# Side-chain swaps in a minibinder against a bacterial VOC domain-containing protein

The target is a VOC domain-containing protein from bacteria.

Target sequence: MQFAYTILYVQDVARSIAFYEAAFGLQRRFLHEGGDYGELETGATTLAFSSHQLMTQLGKNPQRARADAPSFEIALTTDDVPAALARAVAAGARQVRAPERMPWGQTIAYVEDGDGVLVELCTPVQSD

Starting binder sequence: NNLSSEEEEFLKKEFSEEETKEQLAIIEKSIKLLKKKGADKKLLKKLEKLVNKYKKSGKPLTRGQLKEFADINFEIVKSAGDIEYAKILLRLAN

Here is the predicted structure of the unmutated complex.
Amino acid sequence: MQFAYTILYVQDVARSIAFYEAAFGLQRRFLHEGGDYGELETGATTLAFSSHQLMTQLGKNPQRARADAPSFEIALTTDDVPAALARAVAAGARQVRAPERMPWGQTIAYVEDGDGVLVELCTPVQSD
Amino acid sequence: NNLSSEEEEFLKKEFSEEETKEQLAIIEKSIKLLKKKGADKKLLKKLEKLVNKYKKSGKPLTRGQLKEFADINFEIVKSAGDIEYAKILLRLAN
Repeated sequence: MQFAYTILYVQDVARSIAFYEAAFGLQRRFLHEGGDYGELETGATTLAFSSHQLMTQLGKNPQRARADAPSFEIALTTDDVPAALARAVAAGARQVRAPERMPWGQTIAYVEDGDGVLVELCTPVQSD
Repeated sequence: NNLSSEEEEFLKKEFSEEETKEQLAIIEKSIKLLKKKGADKKLLKKLEKLVNKYKKSGKPLTRGQLKEFADINFEIVKSAGDIEYAKILLRLAN
């Protein structure tokens, strides 16, 4: 088994992809012409987006994510968490947690995207 | 056909009045886009007839009625030769 996709259910897929490009410097893989599905280039596991309206039509019951009561989060690594946080906020993210160096050595911050998704910004995990 | 009682119950579930209006409006916007893109005219006509029928009824949409729209849209995607998107739609539906 491999972890192939994380699919975020969002209000506007084009807007979400543009936000993740601006906020985090991620690259678009594609956005389908109809605008209801798209993907980012995120390595071995694909970060994808599907609209609430498409998922409802396909028989699912999508709900908006809530960063204040999350059932999941996504994490993105960077070598400079304060700079990544500033970039994300300038692109429209809401700061949830300021950069903090954790006892195990990572620096971590959190933002919320426009659809309520909780996003962790962190330095890579390091071991001695 | 050979639907389970759980599947039949799901297809009978009604949307609220507000949700019904939202779904019908979304489908109407999709029809306008598909016309602009030159989608299959026979399938578009089917879709237009269904949306007009359910708008005129004034009754809440059911999950089964919304599935009718999704099935026609899937046929439009296939008729356009958009095979990769048709595969994506099947994956998302399951």

The structures and binding effects described here, however plausible, are computed predictions and have not been measured.

## Binder helices 2 and 5

The first variant makes the swap I26→D in binder helix 2, where the isoleucine rests against target Q53. Predicted affinity is essentially unchanged, and the starting design remains the baseline. The aspartate also lies against Q53, which suggests that this contact does not need a hydrophobic side chain.

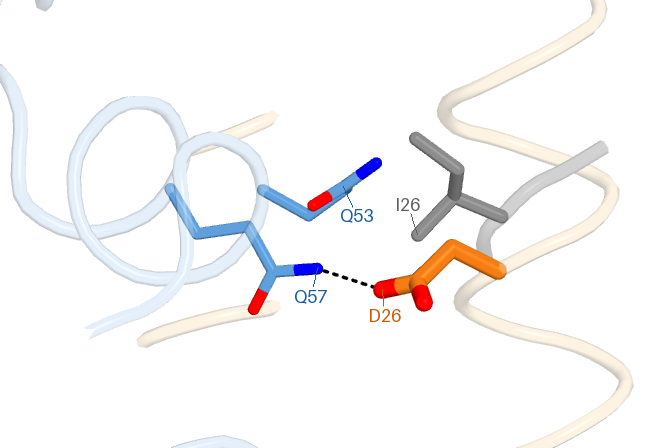
Binder I26→D beside target Q53 and Q57, with the old side chain in gray, the new one in orange and target residues in blue. These views use one predicted model apiece and draw its polar contacts as dashes; the text counts only contacts that most of the models share.

One turn along the same helix, S30→N replaces a serine that makes no consistent contact with the target. The variant is level with the baseline by the score and is not kept. The asparagine finds no partner either, probably leaving the interface as it was.

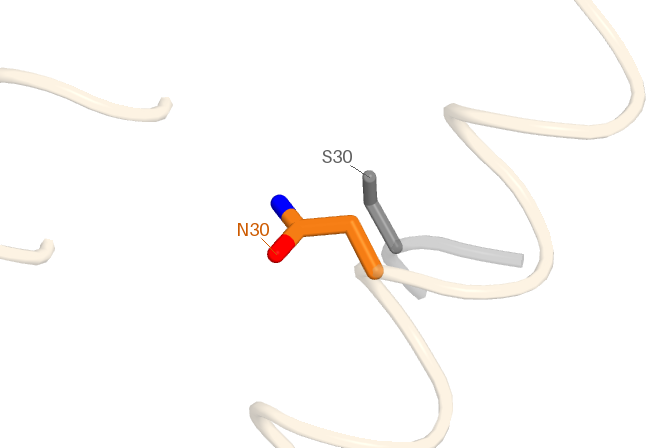
Binder S30→N, with no target residue near enough to be drawn.

L92→F + A93→M alters the end of binder helix 5. L92 sits among target I7, Y37, M55 and L58, with a backbone hydrogen bond to target K60, while A93 touches target L58. The result is a poorer predicted binder, and both swaps are dropped. The variant cannot be placed reliably on the target, so its contacts are unknown. Larger side chains may crowd this hydrophobic pocket, but neither swap can be blamed individually.

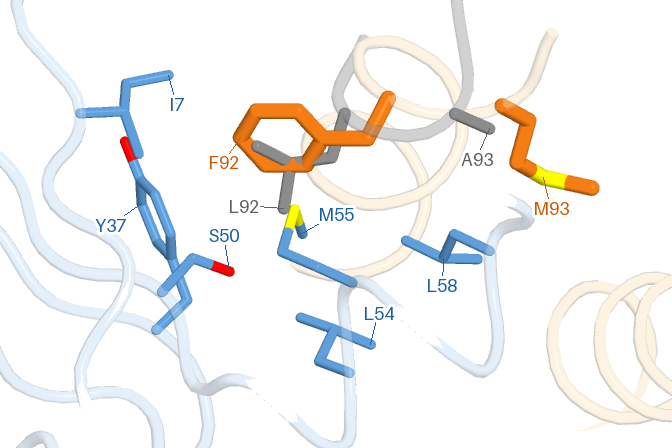
Binder L92→F + A93→M with target I7, Y37, S50, L54, M55 and L58.

## Around target F30, H32 and Y37

In binder helix 2, L34→Y replaces a leucine that has no regular partner on the target. Predicted affinity increases greatly, and this variant becomes the baseline. The tyrosine forms a hydrogen bond with target H32, probably because it offers the reach and the hydroxyl that leucine lacks.

The effect spreads along the helix: binder L33 now leans on target E33, and binder Q23 hydrogen-bonds to the backbone of target Q53. Meanwhile, binder F10 leaves target G59, and binder R63 loses its bond to the backbone of target T56. Part of the gain may therefore come from a shift in how the binder sits.

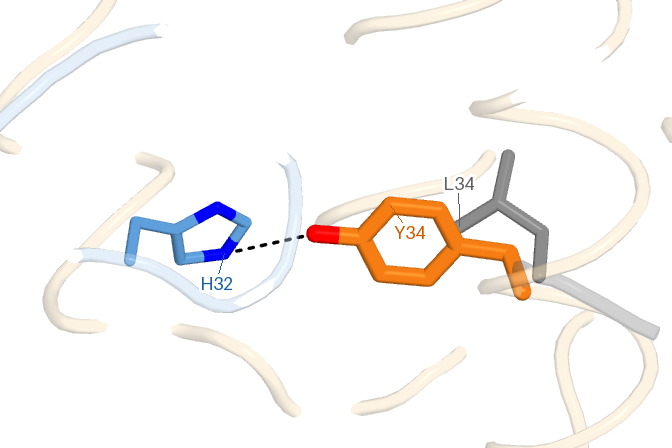
Binder L34→Y with target H32, the old binder superimposed on the new pose.

With Y34 carried forward, E84→K reverses the charge of a binder helix 5 residue that makes no stable target contact. The variant is expected to bind about as well as the baseline, so E84 stays. The lysine lies against target F30, and binder F10 returns to target G59, but these contacts apparently add little.

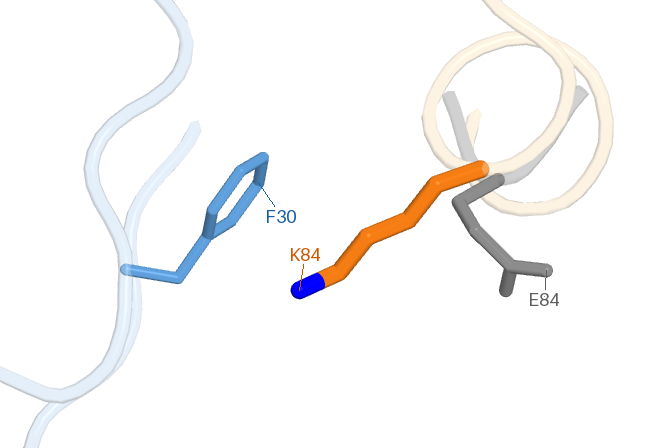
Binder E84→K beside target F30.

K46→E makes the opposite charge reversal in binder helix 3, at a lysine that does not engage the target. Predicted affinity holds steady, and the swap is not adopted. The glutamate does not engage it either, so charge at this position seems to matter little to the interface.

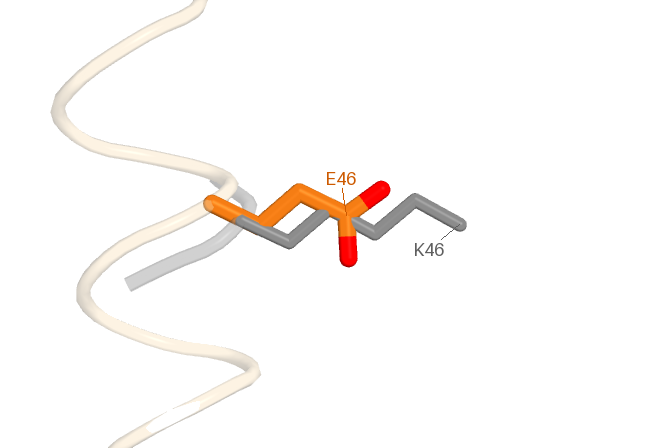
Binder K46→E, with no target residue within drawing distance.

I88→W places a large indole ring in binder helix 5, where the isoleucine fits against target F30 and Y37. This variant is inferior by the score, and I88 stays. The tryptophan keeps Y37 but trades F30 for target Y5. Nearby, binder R91 loses its packing against Y5 and its salt bridge to target E39, and binder L92 comes away from Y37. The ring likely takes up room that its neighbors need.

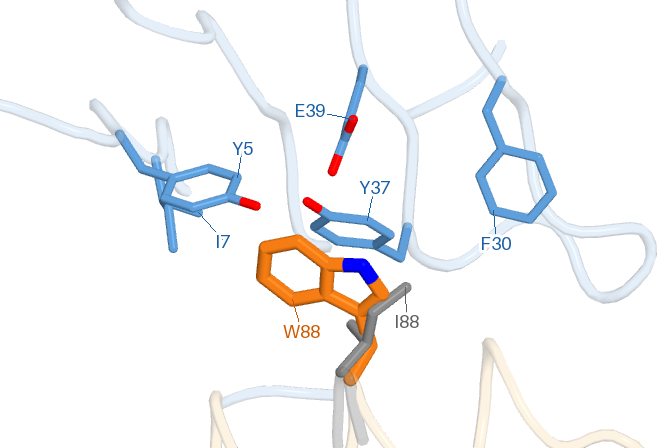
Binder I88→W among target Y5, I7, F30, Y37 and E39.

## The target's Q53–L58 helix and E33 loop

I26→D is now made on the baseline containing Y34, where binder I26 still touches target Q53. This time the variant is a better predicted binder, and D26 is carried forward. The aspartate keeps the Q53 contact and accepts a hydrogen bond from target Q57, which may outweigh its closeness to the like charge of target D36.

The same swap made no difference in the starting design, where that bond did not form. Since the two backgrounds differ only at binder position 34, Y34 plausibly seats helix 2 so that the aspartate can reach Q57.

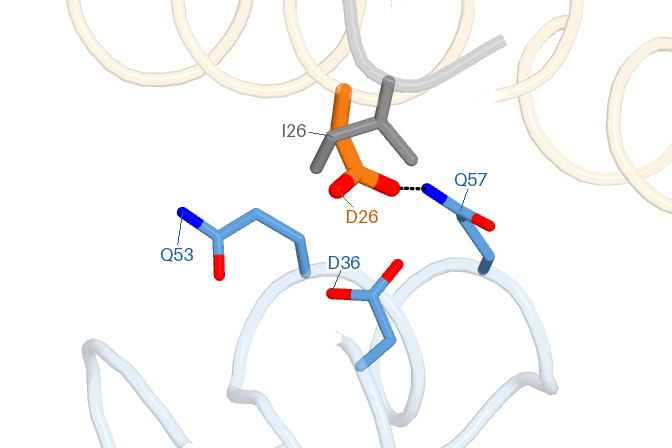
Binder I26→D with target D36, Q53 and Q57.

L66→H + L92→V replaces two binder leucines. L66, in helix 4, lies across target T56 and Q57. L92 nestles against target Y37, M55 and L58, and its backbone bonds to target K60. Predicted affinity decreases sharply, and both leucines stay. No dependable model of the complex emerges. A polar ring at 66 and a shorter side chain at 92 could each loosen the packing on the target helix, but this pair does not separate their effects.

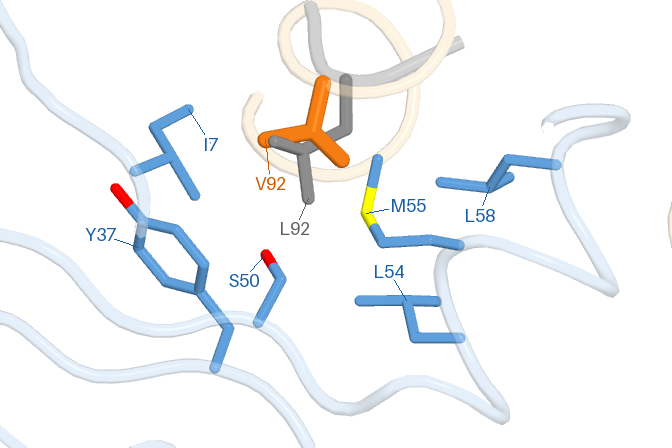
Binder L92→V with target I7, Y37, S50, L54, M55 and L58.

K37→F puts an aromatic ring in binder helix 2, where the lysine forms a salt bridge with target E33. The variant is expected to be a much weaker binder and is set aside. Its position on the target is too uncertain to assign contacts. Phenylalanine cannot pair with a carboxylate, so loss of the salt bridge is a likely cause.

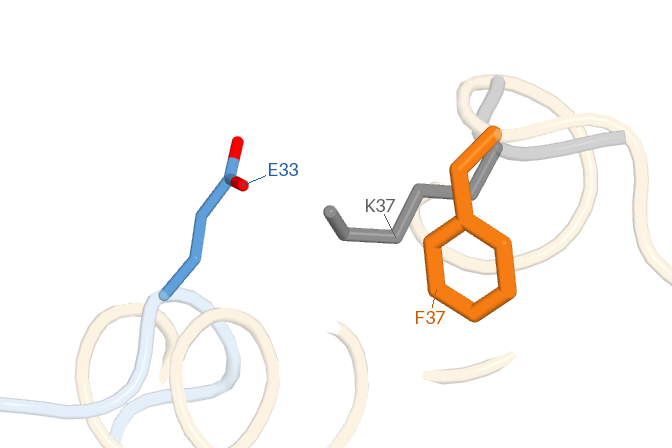
Binder K37→F with target E33, the variant superimposed on the earlier design's pose.

Next comes D26→S + K67→R. Binder D26 touches target Q53, bonds to Q57 and sits near D36, while binder K67 only grazes target Q57. The score shows no real difference, and the baseline keeps D26 and K67. The serine preserves the Q57 hydrogen bond but has neither the Q53 contact nor the charge repulsion, and the arginine finds no lasting partner. The hydrogen bond may thus matter more than the charge at 26, although the second swap makes this reading tentative.

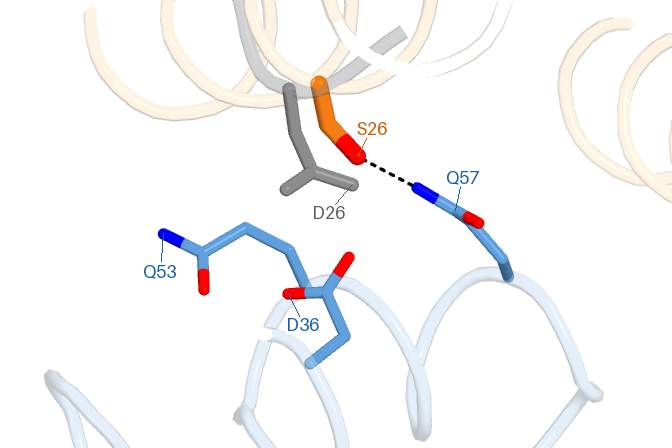
Binder D26→S with target D36, Q53 and Q57.

## Binder helix 5 near target Y5, H32 and L54

F15→L + R91→F changes a binder loop and helix 5 together. F15 rests on target T56. R91 lies against target Y5, hydrogen-bonds to Y5 and Y37, and forms a salt bridge with E39. The variant is superior by the score, and both swaps enter the baseline.

F91 gives up the polar bonds and settles against target Y5 and I7. L15 only brushes target T56, whose backbone regains its hydrogen bond from binder R63. An aromatic ring may suit the Y5 and I7 surface because it covers it without the cost of stripping water from a charge. The smaller loop residue could also contribute, so the gain belongs to the pair.

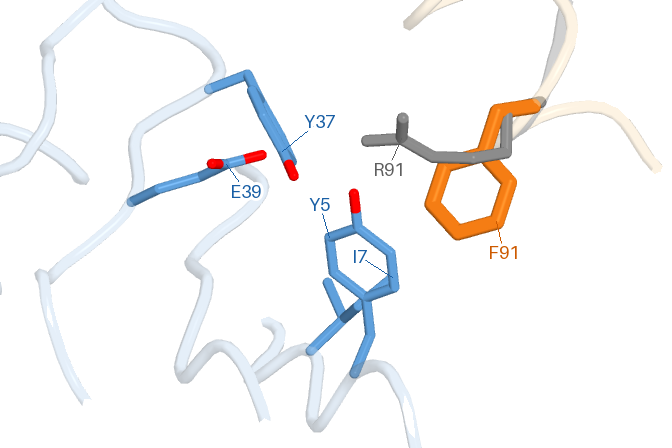
Binder R91→F with target Y5, I7, Y37 and E39.

Y85→H puts a smaller ring where the binder's tyrosine presses against target H32. Predicted affinity decreases, and Y85 is retained. The histidine still touches H32 and adds hydrogen bonds to target H32 and D36. Binder L92 also gains contact with target L54, and binder D26 is no longer close to D36. These changes look favorable and do not explain the decline.

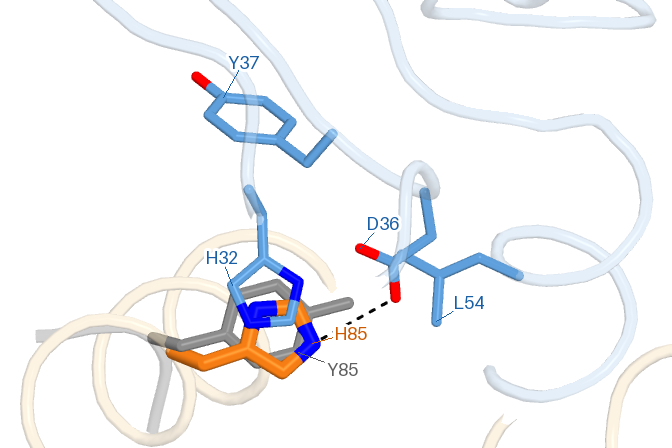
Binder Y85→H with target H32, D36, Y37 and L54.

L89→V shortens a binder side chain that meets target L54. The variant is a comparable predicted binder, and the baseline is unchanged. The valine makes only glancing contact with target L58, and binder L92 loses its own contact with L58. Position 89 appears to tolerate a smaller hydrophobic residue.

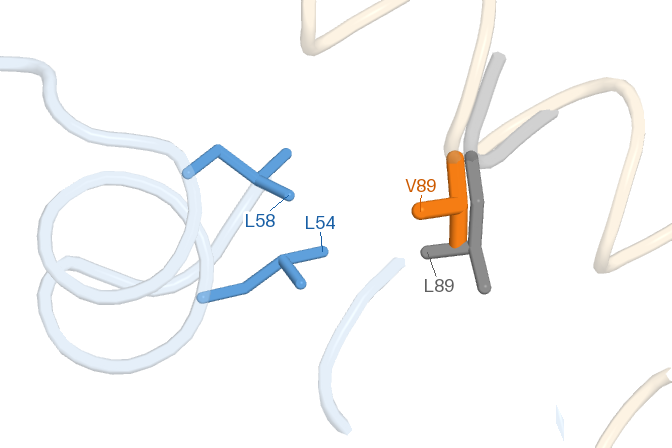
Binder L89→V with target L54 and L58.

Y85→T exchanges the binder ring lying against target H32 for a short, branched alcohol. This is a far poorer predicted binder and is not kept. The threonine hydrogen-bonds to H32, but binder Y34 and D82 both lose their bonds to it, and binder A70 leaves target Q57. New contacts from binder E22, Q23 and D26 to target Q53 do not compensate.

Both replacements at 85 add a hydrogen bond to H32, yet both fall behind tyrosine. Its bulk may be what matters, perhaps by holding H32 in a favorable position.

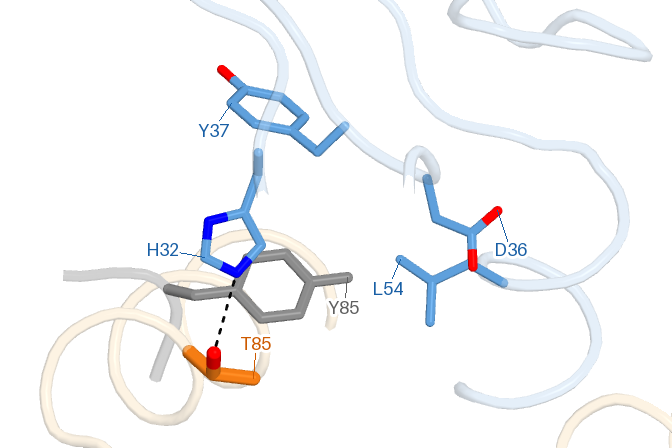
Binder Y85→T with target H32, D36, Y37 and L54.

## Packing at target E33, T56 and Q57

L15→F + L33→G restores the binder's original loop residue and removes a side chain from helix 2. In the baseline, L15 lightly touches target T56, and L33 leans on target E33. The variant is far inferior by the score, so both leucines stay.

F15 again rests on T56, while G33 scarcely reaches E33, which now also lies against binder K37. Binder F10 loses target G59, and binder R63 loses its bond to the T56 backbone. Glycine removes packing surface and tends to destabilize helices, making it a plausible cause, but the reversal at 15 may share the responsibility.

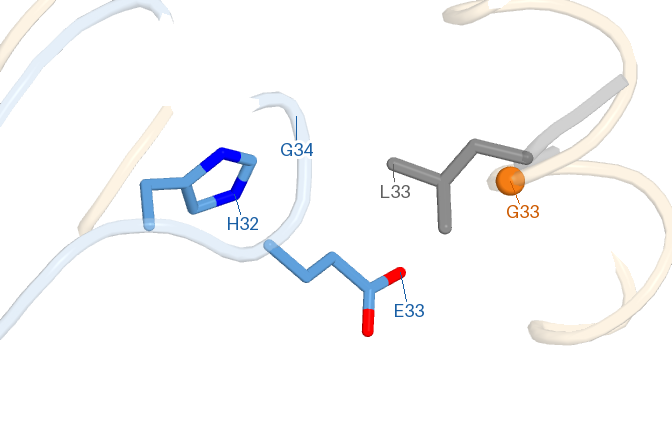
Binder L33→G with target H32, E33 and G34.

L66→H is now made alone, at the binder leucine spanning target T56 and Q57. Predicted affinity decreases steeply, and L66 stays. The histidine touches the same residues, but binder R63 loses its hydrogen bonds to the backbones of target T56 and K60, and binder F10 parts from target G59. The flat, polar ring probably fits this surface less well and unsettles the neighboring contacts. This swap could account for the earlier result of L66→H + L92→V, leaving the effect of valine at 92 unknown.

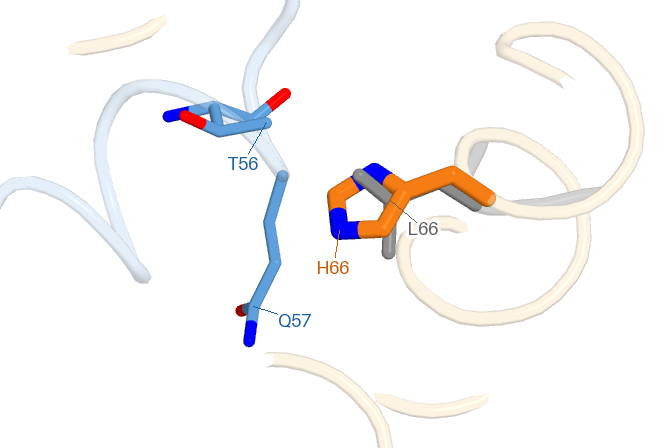
Binder L66→H with target T56 and Q57.

## The whole interface

The best design of the series carries F15→L + I26→D + L34→Y + R91→F. It is expected to be a much stronger binder than the starting design, and its interface is modelled with confidence.

Final binder sequence: NNLSSEEEEFLKKELSEEETKEQLADIEKSIKLYKKKGADKKLLKKLEKLVNKYKKSGKPLTRGQLKEFADINFEIVKSAGDIEYAKILLFLAN

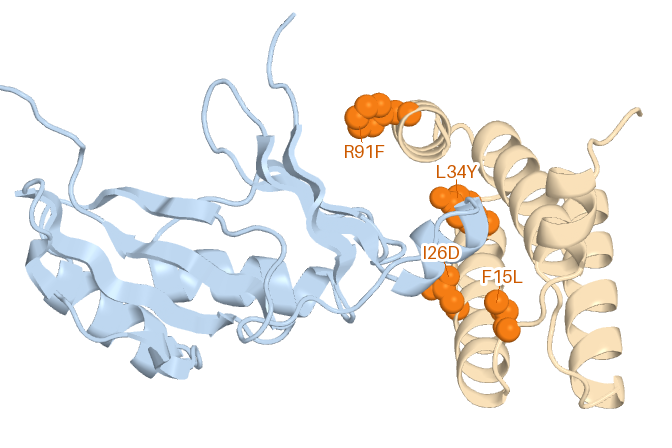
The whole final complex, with the target in pale blue, the binder in pale orange and side chains that differ from the start as orange spheres.

At the target's H32–E33 loop, the predictions favor tyrosines at binder positions 34 and 85, the first hydrogen-bonding to H32 alongside binder D82 and the second lying against it. Target E33 is met by a positive charge at binder 37 and a leucine at binder 33.

Along the target helix, they favor leucine at binder 66, with binder R63 bonding to the target backbone. Once Y34 is present, binder 26 appears best served by a small polar residue that can hydrogen-bond to target Q57.

Across the target's strands and the adjoining pocket, they favor hydrophobic side chains of fitting size: isoleucine at binder 88, leucine at 92, and leucine or valine at 89. Phenylalanine at 91 is favored in combination with leucine at 15.

The predictions argue against tryptophan at binder 88, histidine at 66, phenylalanine at 37, and histidine or threonine at 85. They also disfavor enlarging 92 and 93 together, and pairing glycine at 33 with phenylalanine at 15. Throughout, added hydrogen bonds or bulk are no guarantee of higher predicted affinity, especially when they displace the contacts of neighboring residues.